# Designing a nanobody against TusB

The target is protein TusB from Gammaproteobacteria.

Target sequence: MTLHLVTASPFSSPALEQCLAQLGDKDGILLLEDGVYALNAPSWQRRLNALNQPVYVLQSDCLARGMGESPALFHSVDMASVVELTLEYNNSLTWT

Starting nanobody, numbered sequentially rather than by an antibody scheme: EVQLVESGGGLVQAGGSLRLSCVASGIIDDYNYMAWYRQPPGNERDWVATIGRIAAFYADSVKGRFTVSRDNAKNTLYLQMNSLEPEDTATYYCWDFSNKIWGQGTLVTVSS

Modelled complex:
Amino acid sequence: MTLHLVTASPFSSPALEQCLAQLGDKDGILLLEDGVYALNAPSWQRRLNALNQPVYVLQSDCLARGMGESPALFHSVDMASVVELTLEYNNSLTWT
Amino acid sequence: EVQLVESGGGLVQAGGSLRLSCVASGIIDDYNYMAWYRQPPGNERDWVATIGRIAAFYADSVKGRFTVSRDNAKNTLYLQMNSLEPEDTATYYCWDFSNKIWGQGTLVTVSS
Repeated sequence: MTLHLVTASPFSSPALEQCLAQLGDKDGILLLEDGVYALNAPSWQRRLNALNQPVYVLQSDCLARGMGESPALFHSVDMASVVELTLEYNNSLTWT
Repeated sequence: EVQLVESGGGLVQAGGSLRLSCVASGIIDDYNYMAWYRQPPGNERDWVATIGRIAAFYADSVKGRFTVSRDNAKNTLYLQMNSLEPEDTATYYCWDFSNKIWGQGTLVTVSS
């Protein structure tokens, strides 16, 4: 059970694509830093919404970039919840 | 084959409480992430709460008022909803991430 931390924008990096290629059935995805920019692309929203794994989005990083609330199916979380997420999973991988 | 059946919805006045249940026909375990979503009339389905292995996560709009829990021995997911507001009016669905299935939904109506 791996928590995948995606910190880079899919507009500038293959990080999210590479993350999806290694995604296990019991894994989770956290979009943070520039990774939250995935939510600005309808095609990426559809791909993420089709996943069976929970997709979390750090709320403060969205607000810092002038983004509104995340689309309805994504889990908008605060930093306290991110700490809990790191305990939920056995390990984590960061994709840059 | 796994099926999810929600129940416990109904009409309640603002400030009231309801407890929703979602019974699974198959075995659920600690690694089965499960969630509650809701669909307000005329709107898209919104995330409400997710229960994982050791913790639960909530949308800001329900944090402090709703509690998700489960009883794996009974294959049942619960949503305790307190301090209900008219904005909580929606059809509530449970979702099983592992089996990729939705329940049929249960309607909650909160009157002012």

All structures and binding effects described here are computed predictions; none has been measured.

## CDR3 and CDR2

Q: What do the CDR3 mutations F97M and K100Y do to the starting nanobody?

A: The predicted effect is strongly negative. In the parent, F97 rests against the target's N52, Q53 and P54, and K100 against N52. The mutant has no reliable binding pose, and neither mutation can be singled out.

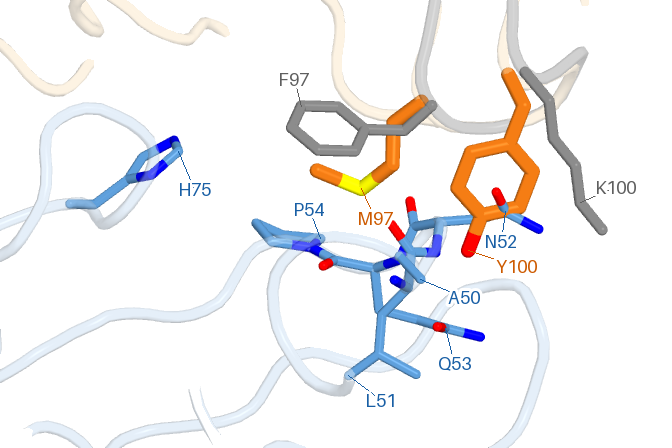
F97M and K100Y overlaid on the parent's pose near target N52, Q53 and P54, with old side chains gray, new ones orange and target residues blue. The close-ups each come from a single predicted structure, whose polar contacts are dashed; the text follows the consensus of the predictions, so the two can differ.

Q: How does F57L in CDR2 fare alongside K100Q?

A: The pair has a large negative predicted effect. F57 lies against the target's Y56, S81, E84 and L85. Leucine removes its ring and glutamine removes the charge beside target N52, leaving no dependable pose.

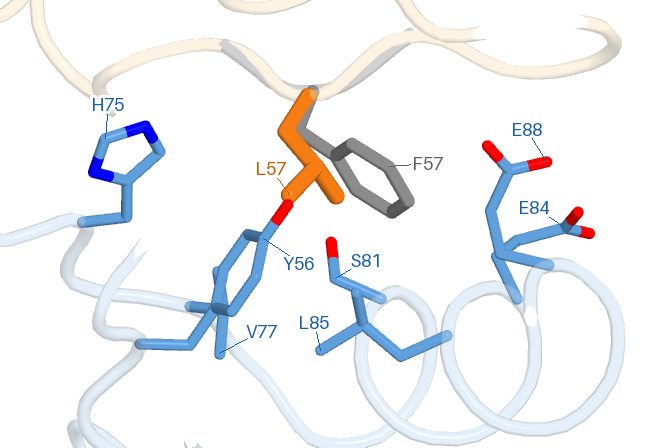
F57L overlaid on the parent's pose near target Y56, S81, E84 and L85.

Q: What about N32W in CDR1 with G52K and R53Y in CDR2?

A: The predicted effect is sharply negative. N32 and G52 only graze the target's K26 and E88, respectively, while R53 hydrogen-bonds to the target backbone at L87 and E88. Added bulk might crowd this edge, but the mutant's placement is uncertain.

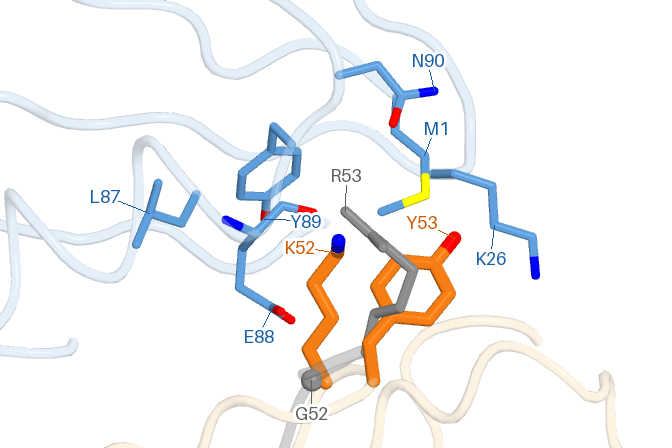
R53Y and G52K overlaid on the parent's pose near target K26, L87 and E88.

Q: What happens with R53H alone?

A: Its predicted effect is strongly negative, with no credible pose. Histidine is shorter than arginine and mostly uncharged, so it may be unable to reproduce the bonds to the target backbone at L87 and E88.

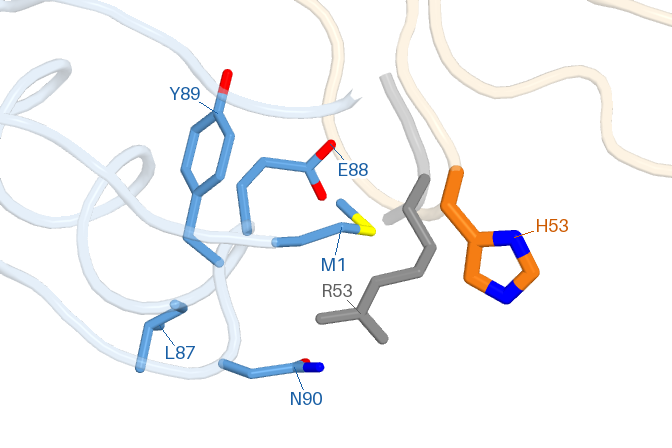
R53H overlaid on the parent's pose near target L87 and E88.

Q: How do Y31V, Y58W and F97Y work together?

A: Their predicted effect is negative. Valine removes a CDR1 ring lying on the target's M1 and K26, tryptophan enlarges a CDR2 residue that brushes target S76, and tyrosine adds a hydroxyl near target P54. No trustworthy pose emerges to separate their roles.

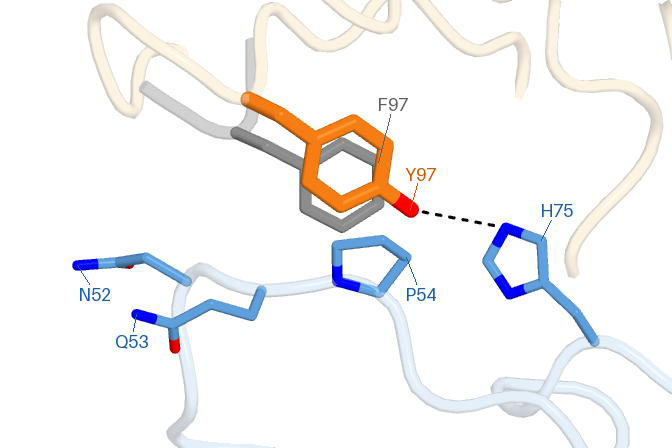
F97Y near target N52, Q53, P54 and H75.

Q: And I54Y, F57V and K100A?

A: Here the predicted effect is heavily negative, and the pose is unresolved. The parent's I54, in CDR2, nestles against the target's L87 and E88. Tyrosine adds bulk there, while the other mutations shorten side chains that reach target Y56 and N52.

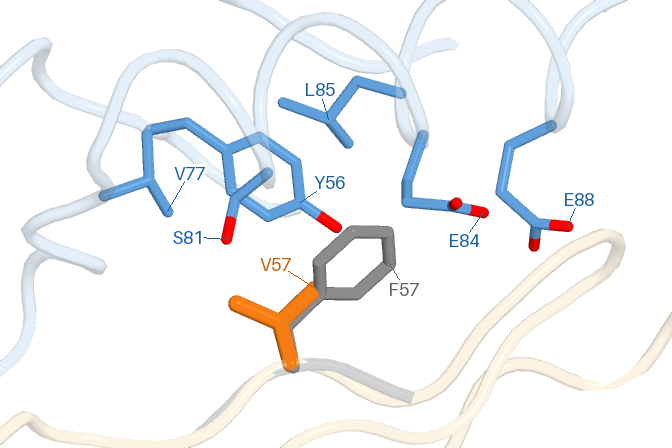
F57V overlaid on the parent's pose near target Y56, S81, E84 and L85.

## Position 57 and the target's Y56 patch

Q: What does F57W do by itself?

A: The predicted effect is negative. Tryptophan stays aromatic, but its double ring may be too broad for the space beside the target's Y56 and L85. Without a firm pose, that remains an inference.

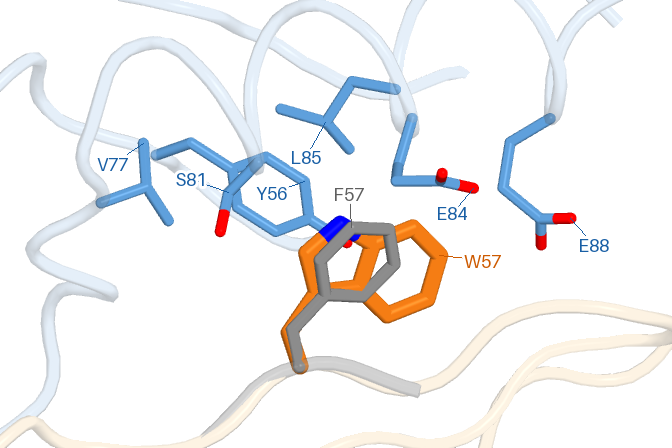
F57W overlaid on the parent's pose near target Y56, S81, E84 and L85.

Q: What comes of F57Q with F97Y?

A: A strongly negative effect is predicted, with no settled pose. Both mutations bring polar groups to places where phenylalanine meets the target, at L85 and P54 respectively. Burying such groups without partners can be costly.

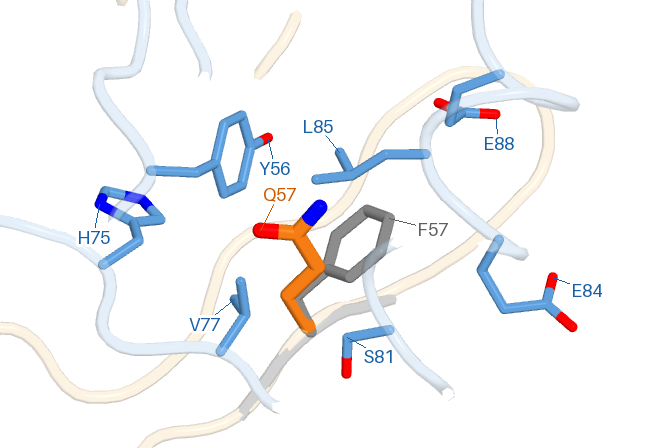
F57Q overlaid on the parent's pose near target Y56, E84 and L85.

Q: How does F57V fare with F97L?

A: The predicted effect is markedly negative. Smaller aliphatic side chains replace the rings against the target's Y56 and P54. They may leave gaps, though the pose is too uncertain to tell.

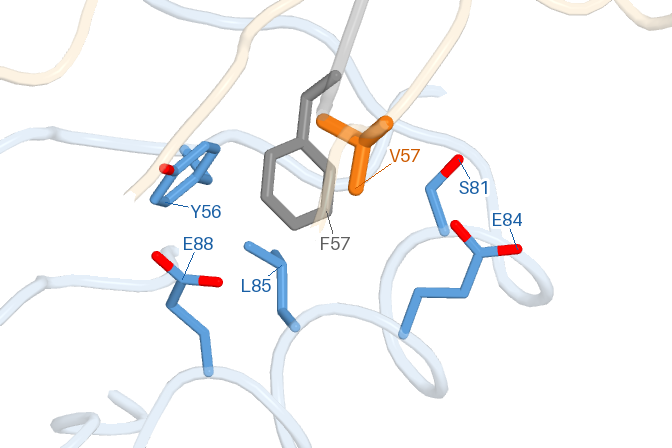
F57V near target Y56, S81, E84 and L85.

Q: What about F57I alone?

A: The predicted effect is positive, and this mutant becomes the parent. I57 meets the same target residues as phenylalanine: Y56, S81, E84 and L85. Its branched shape may simply fit better. Elsewhere, the binder's Y33 trades a hydrogen bond to target E88 for one to the backbone of target K26, and the binder's R53 loses its bond to target L87.

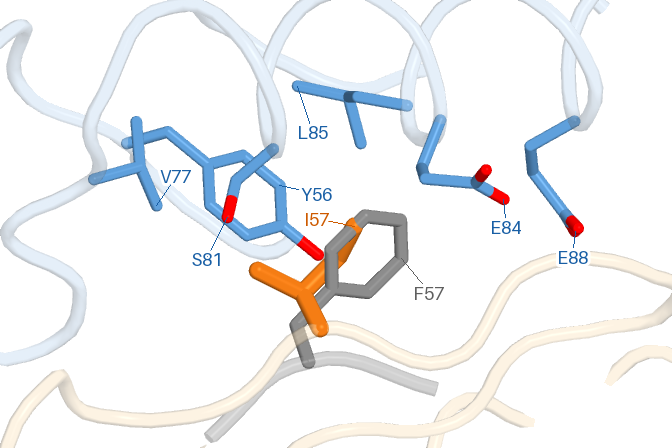
F57I near target Y56, S81, E84 and L85.

## Around the target's H75 and N52

Q: What follows from Y58P and F97W?

A: Their predicted effect is strongly negative, with no convincing pose. Y58 hardly reaches the target's S81, but proline could distort the backbone beside the binder's I57. Tryptophan enlarges a ring already touching target N52, Q53, P54 and H75.

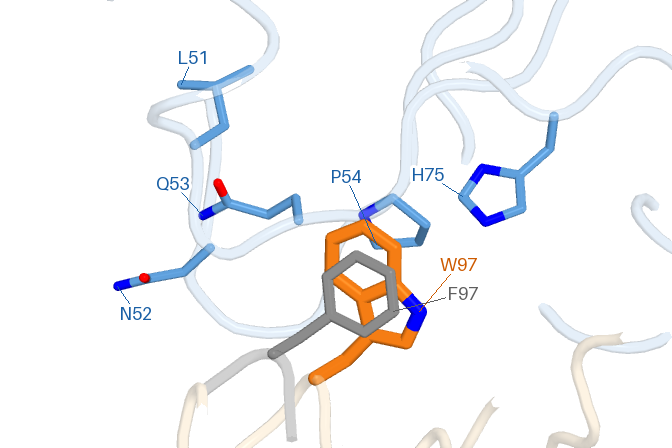
F97W near target N52, Q53, P54 and H75.

Q: What does T50N do in CDR2?

A: In this parent, the predicted effect is negative. T50 both leans on and hydrogen-bonds to the target's H75. Asparagine can also form hydrogen bonds, with different geometry, but here yields no reliable pose.

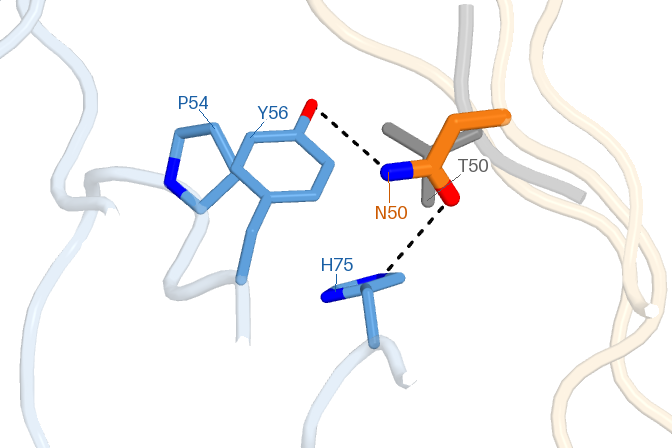
T50N near target P54, Y56 and H75.

Q: How about G52Y, Y58H and F97I?

A: The prediction is a large negative effect. G52 and Y58 only skim the target's E88 and S81, respectively, whereas F97 supplies a ring against target P54 and its neighbors. The mutant's pose is unclear, as is each mutation's share.

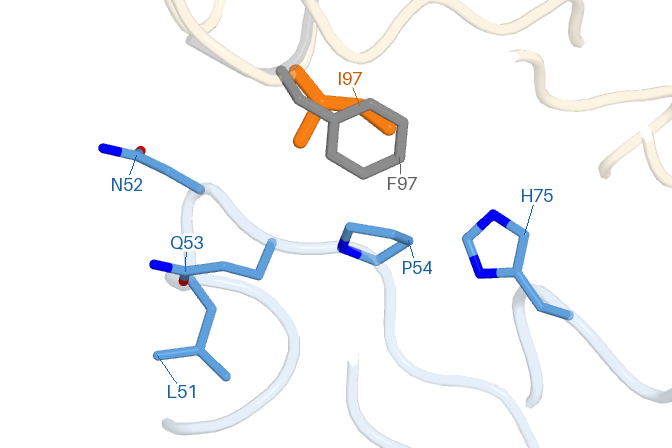
F97I overlaid on the parent's pose near target N52, Q53, P54 and H75.

Q: What do Y31D and K100R do together?

A: The predicted effect is positive, and both carry forward. D31 gives up tyrosine's packing on the target's M1 and K26, keeping only a light touch on K26. Where lysine hydrogen-bonds to the backbone of target A50, R100 bonds to those of N49, A50 and L51. Arginine's broad, donor-rich tip plausibly suits these carbonyls, but neither mutation is tried alone.

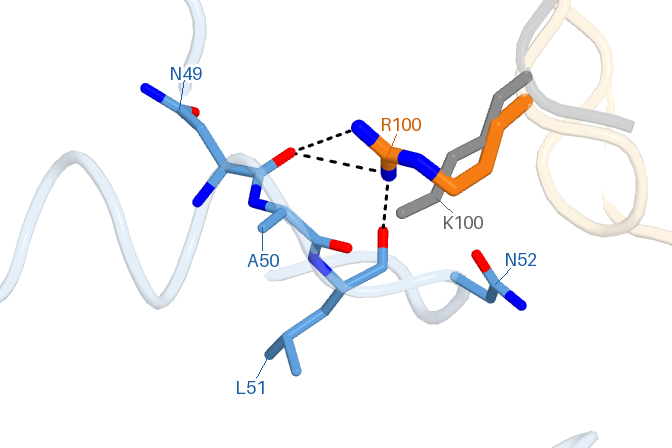
K100R near target N49, A50, L51 and N52.

## Around the target's E88

Q: What is the result of R53N, A55N and S98M?

A: The predicted effect is strongly negative, with no dependable pose. In CDR2, R53 and A55 hydrogen-bond to the target's E88 through their backbones, an arrangement that new side chains could disturb. S98, in CDR3, only grazes target N52.

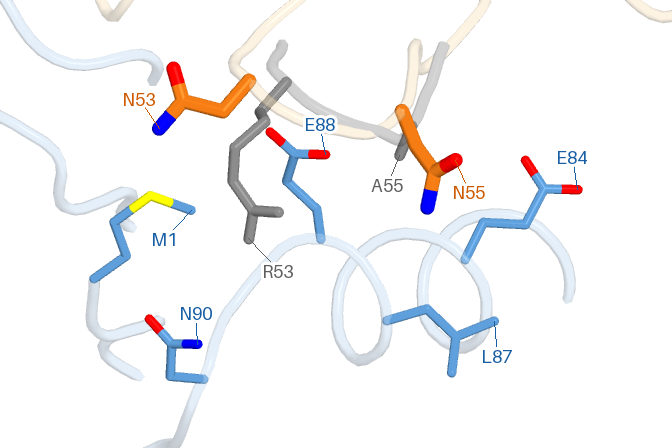
R53N and A55N near target E84, L87 and E88.

Q: How do I54A and I57L compare with the parent?

A: Their predicted effect is negative. A54 keeps the backbone bond to the target's E88 and also presses against it. L57 touches target Y56, S81 and L85, where this parent's isoleucine meets just Y56. These contacts do not explain the decline.

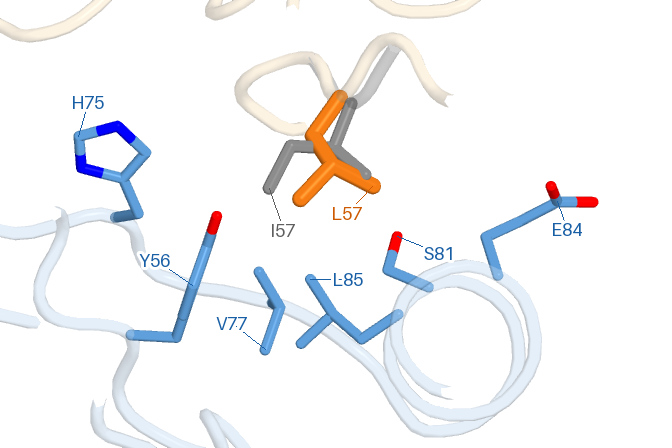
I57L near target Y56, S81 and L85.

Q: And D31W, R53N and A55Y?

A: A sharply negative effect is predicted. Large rings replace small residues near the target's K26 and E88, and the arginine that bonds to the backbone of E88 is gone. Crowding is possible, but no firm pose confirms it.

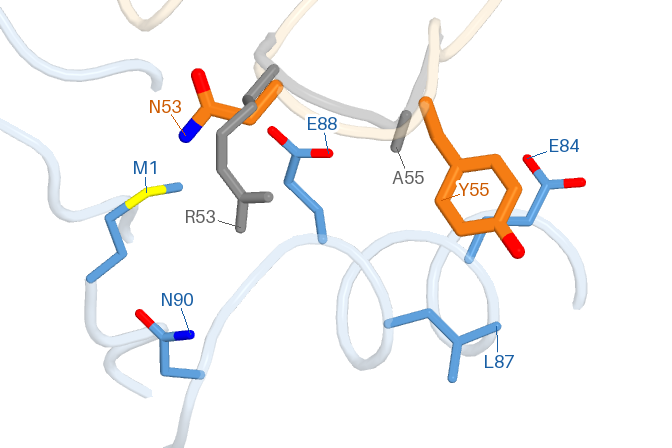
A55Y and R53N near target E84, L87 and E88.

Q: What happens with Y33M, T50N and S98G?

A: The predicted effect is strongly positive, and all three join the parent. In CDR1, M33 rests on the target's E88, giving up tyrosine's contacts with K26, P54 and Y89. N50 hydrogen-bonds to target Y56 instead of H75, and G98 has no lasting contact. The binder's I54 and A55 gain packing on target L87 and E84, respectively. Since T50N alone is unfavorable in an earlier parent, its value may depend on its neighbors, perhaps on room freed by the smaller M33.

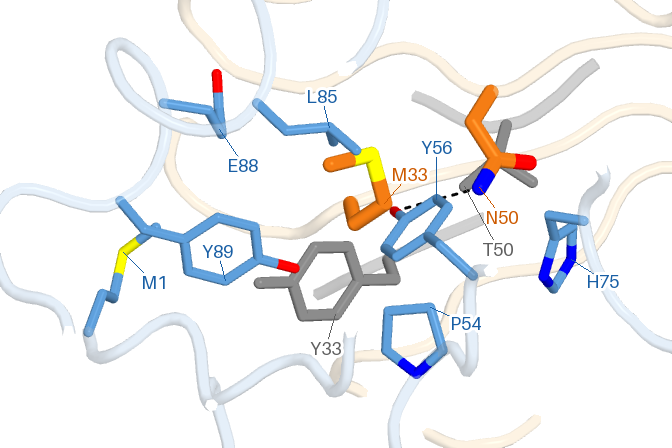
Y33M and T50N near target Y56, H75, E88 and Y89.

Q: What does M33I do?

A: Its predicted effect is negative, so methionine stays. I33 still touches the target's E88, but the binder's A55 no longer packs there. A flexible, unbranched chain may accommodate that arrangement better.

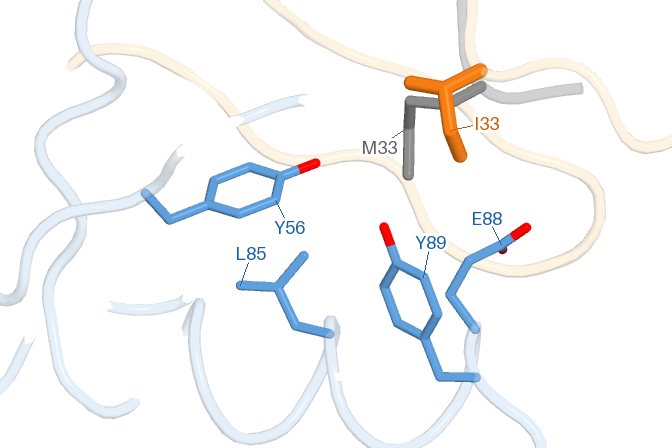
M33I near target Y56, L85, E88 and Y89.

## The whole interface

The best design carries Y31D, Y33M, T50N, F57I, S98G and K100R. It has a confidently modelled interface and is predicted to be far better than the start.

Its sequence: EVQLVESGGGLVQAGGSLRLSCVASGIIDDDNMMAWYRQPPGNERDWVANIGRIAAIYADSVKGRFTVSRDNAKNTLYLQMNSLEPEDTATYYCWDFGNRIWGQGTLVTVSS

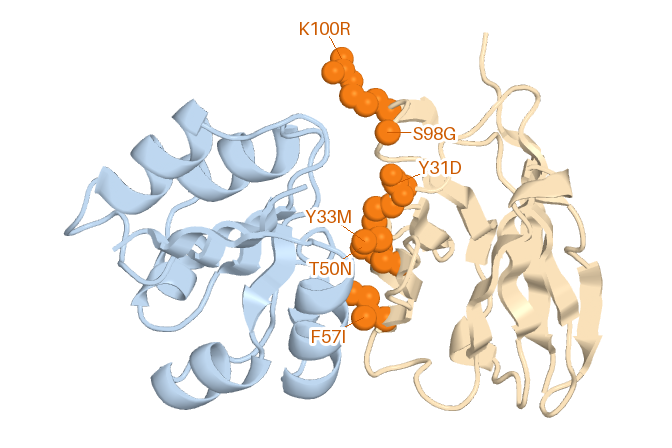
The final complex, with the target pale blue, the binder pale orange and side chains that differ from the start as orange spheres.

The predictions favor a CDR2 whose backbone, at R53 through A56, hydrogen-bonds to the target's E88 and E84. They favor arginine at binder position 53, with I54 against target L87, a small A55 and a flexible M33 beside target E88. The target's Y56, S81 and L85 suit isoleucine at 57 over the larger aromatics. Asparagine at 50 bonds to target Y56, but is favored only together with M33 and G98.

In CDR3, the preferred design keeps F97 on target Q53 and P54, and has arginine at 100 beside target N52. The framework's Y37 and W47 meet target H75, while the binder's D29 and K63 form salt bridges with target K26 and D78; these positions are never varied.

The predictions argue against replacing R53 or placing tryptophan at 57 or isoleucine at 33. Replacing F97 and enlarging G52 or A55 also fare poorly, though each is seen only alongside other mutations.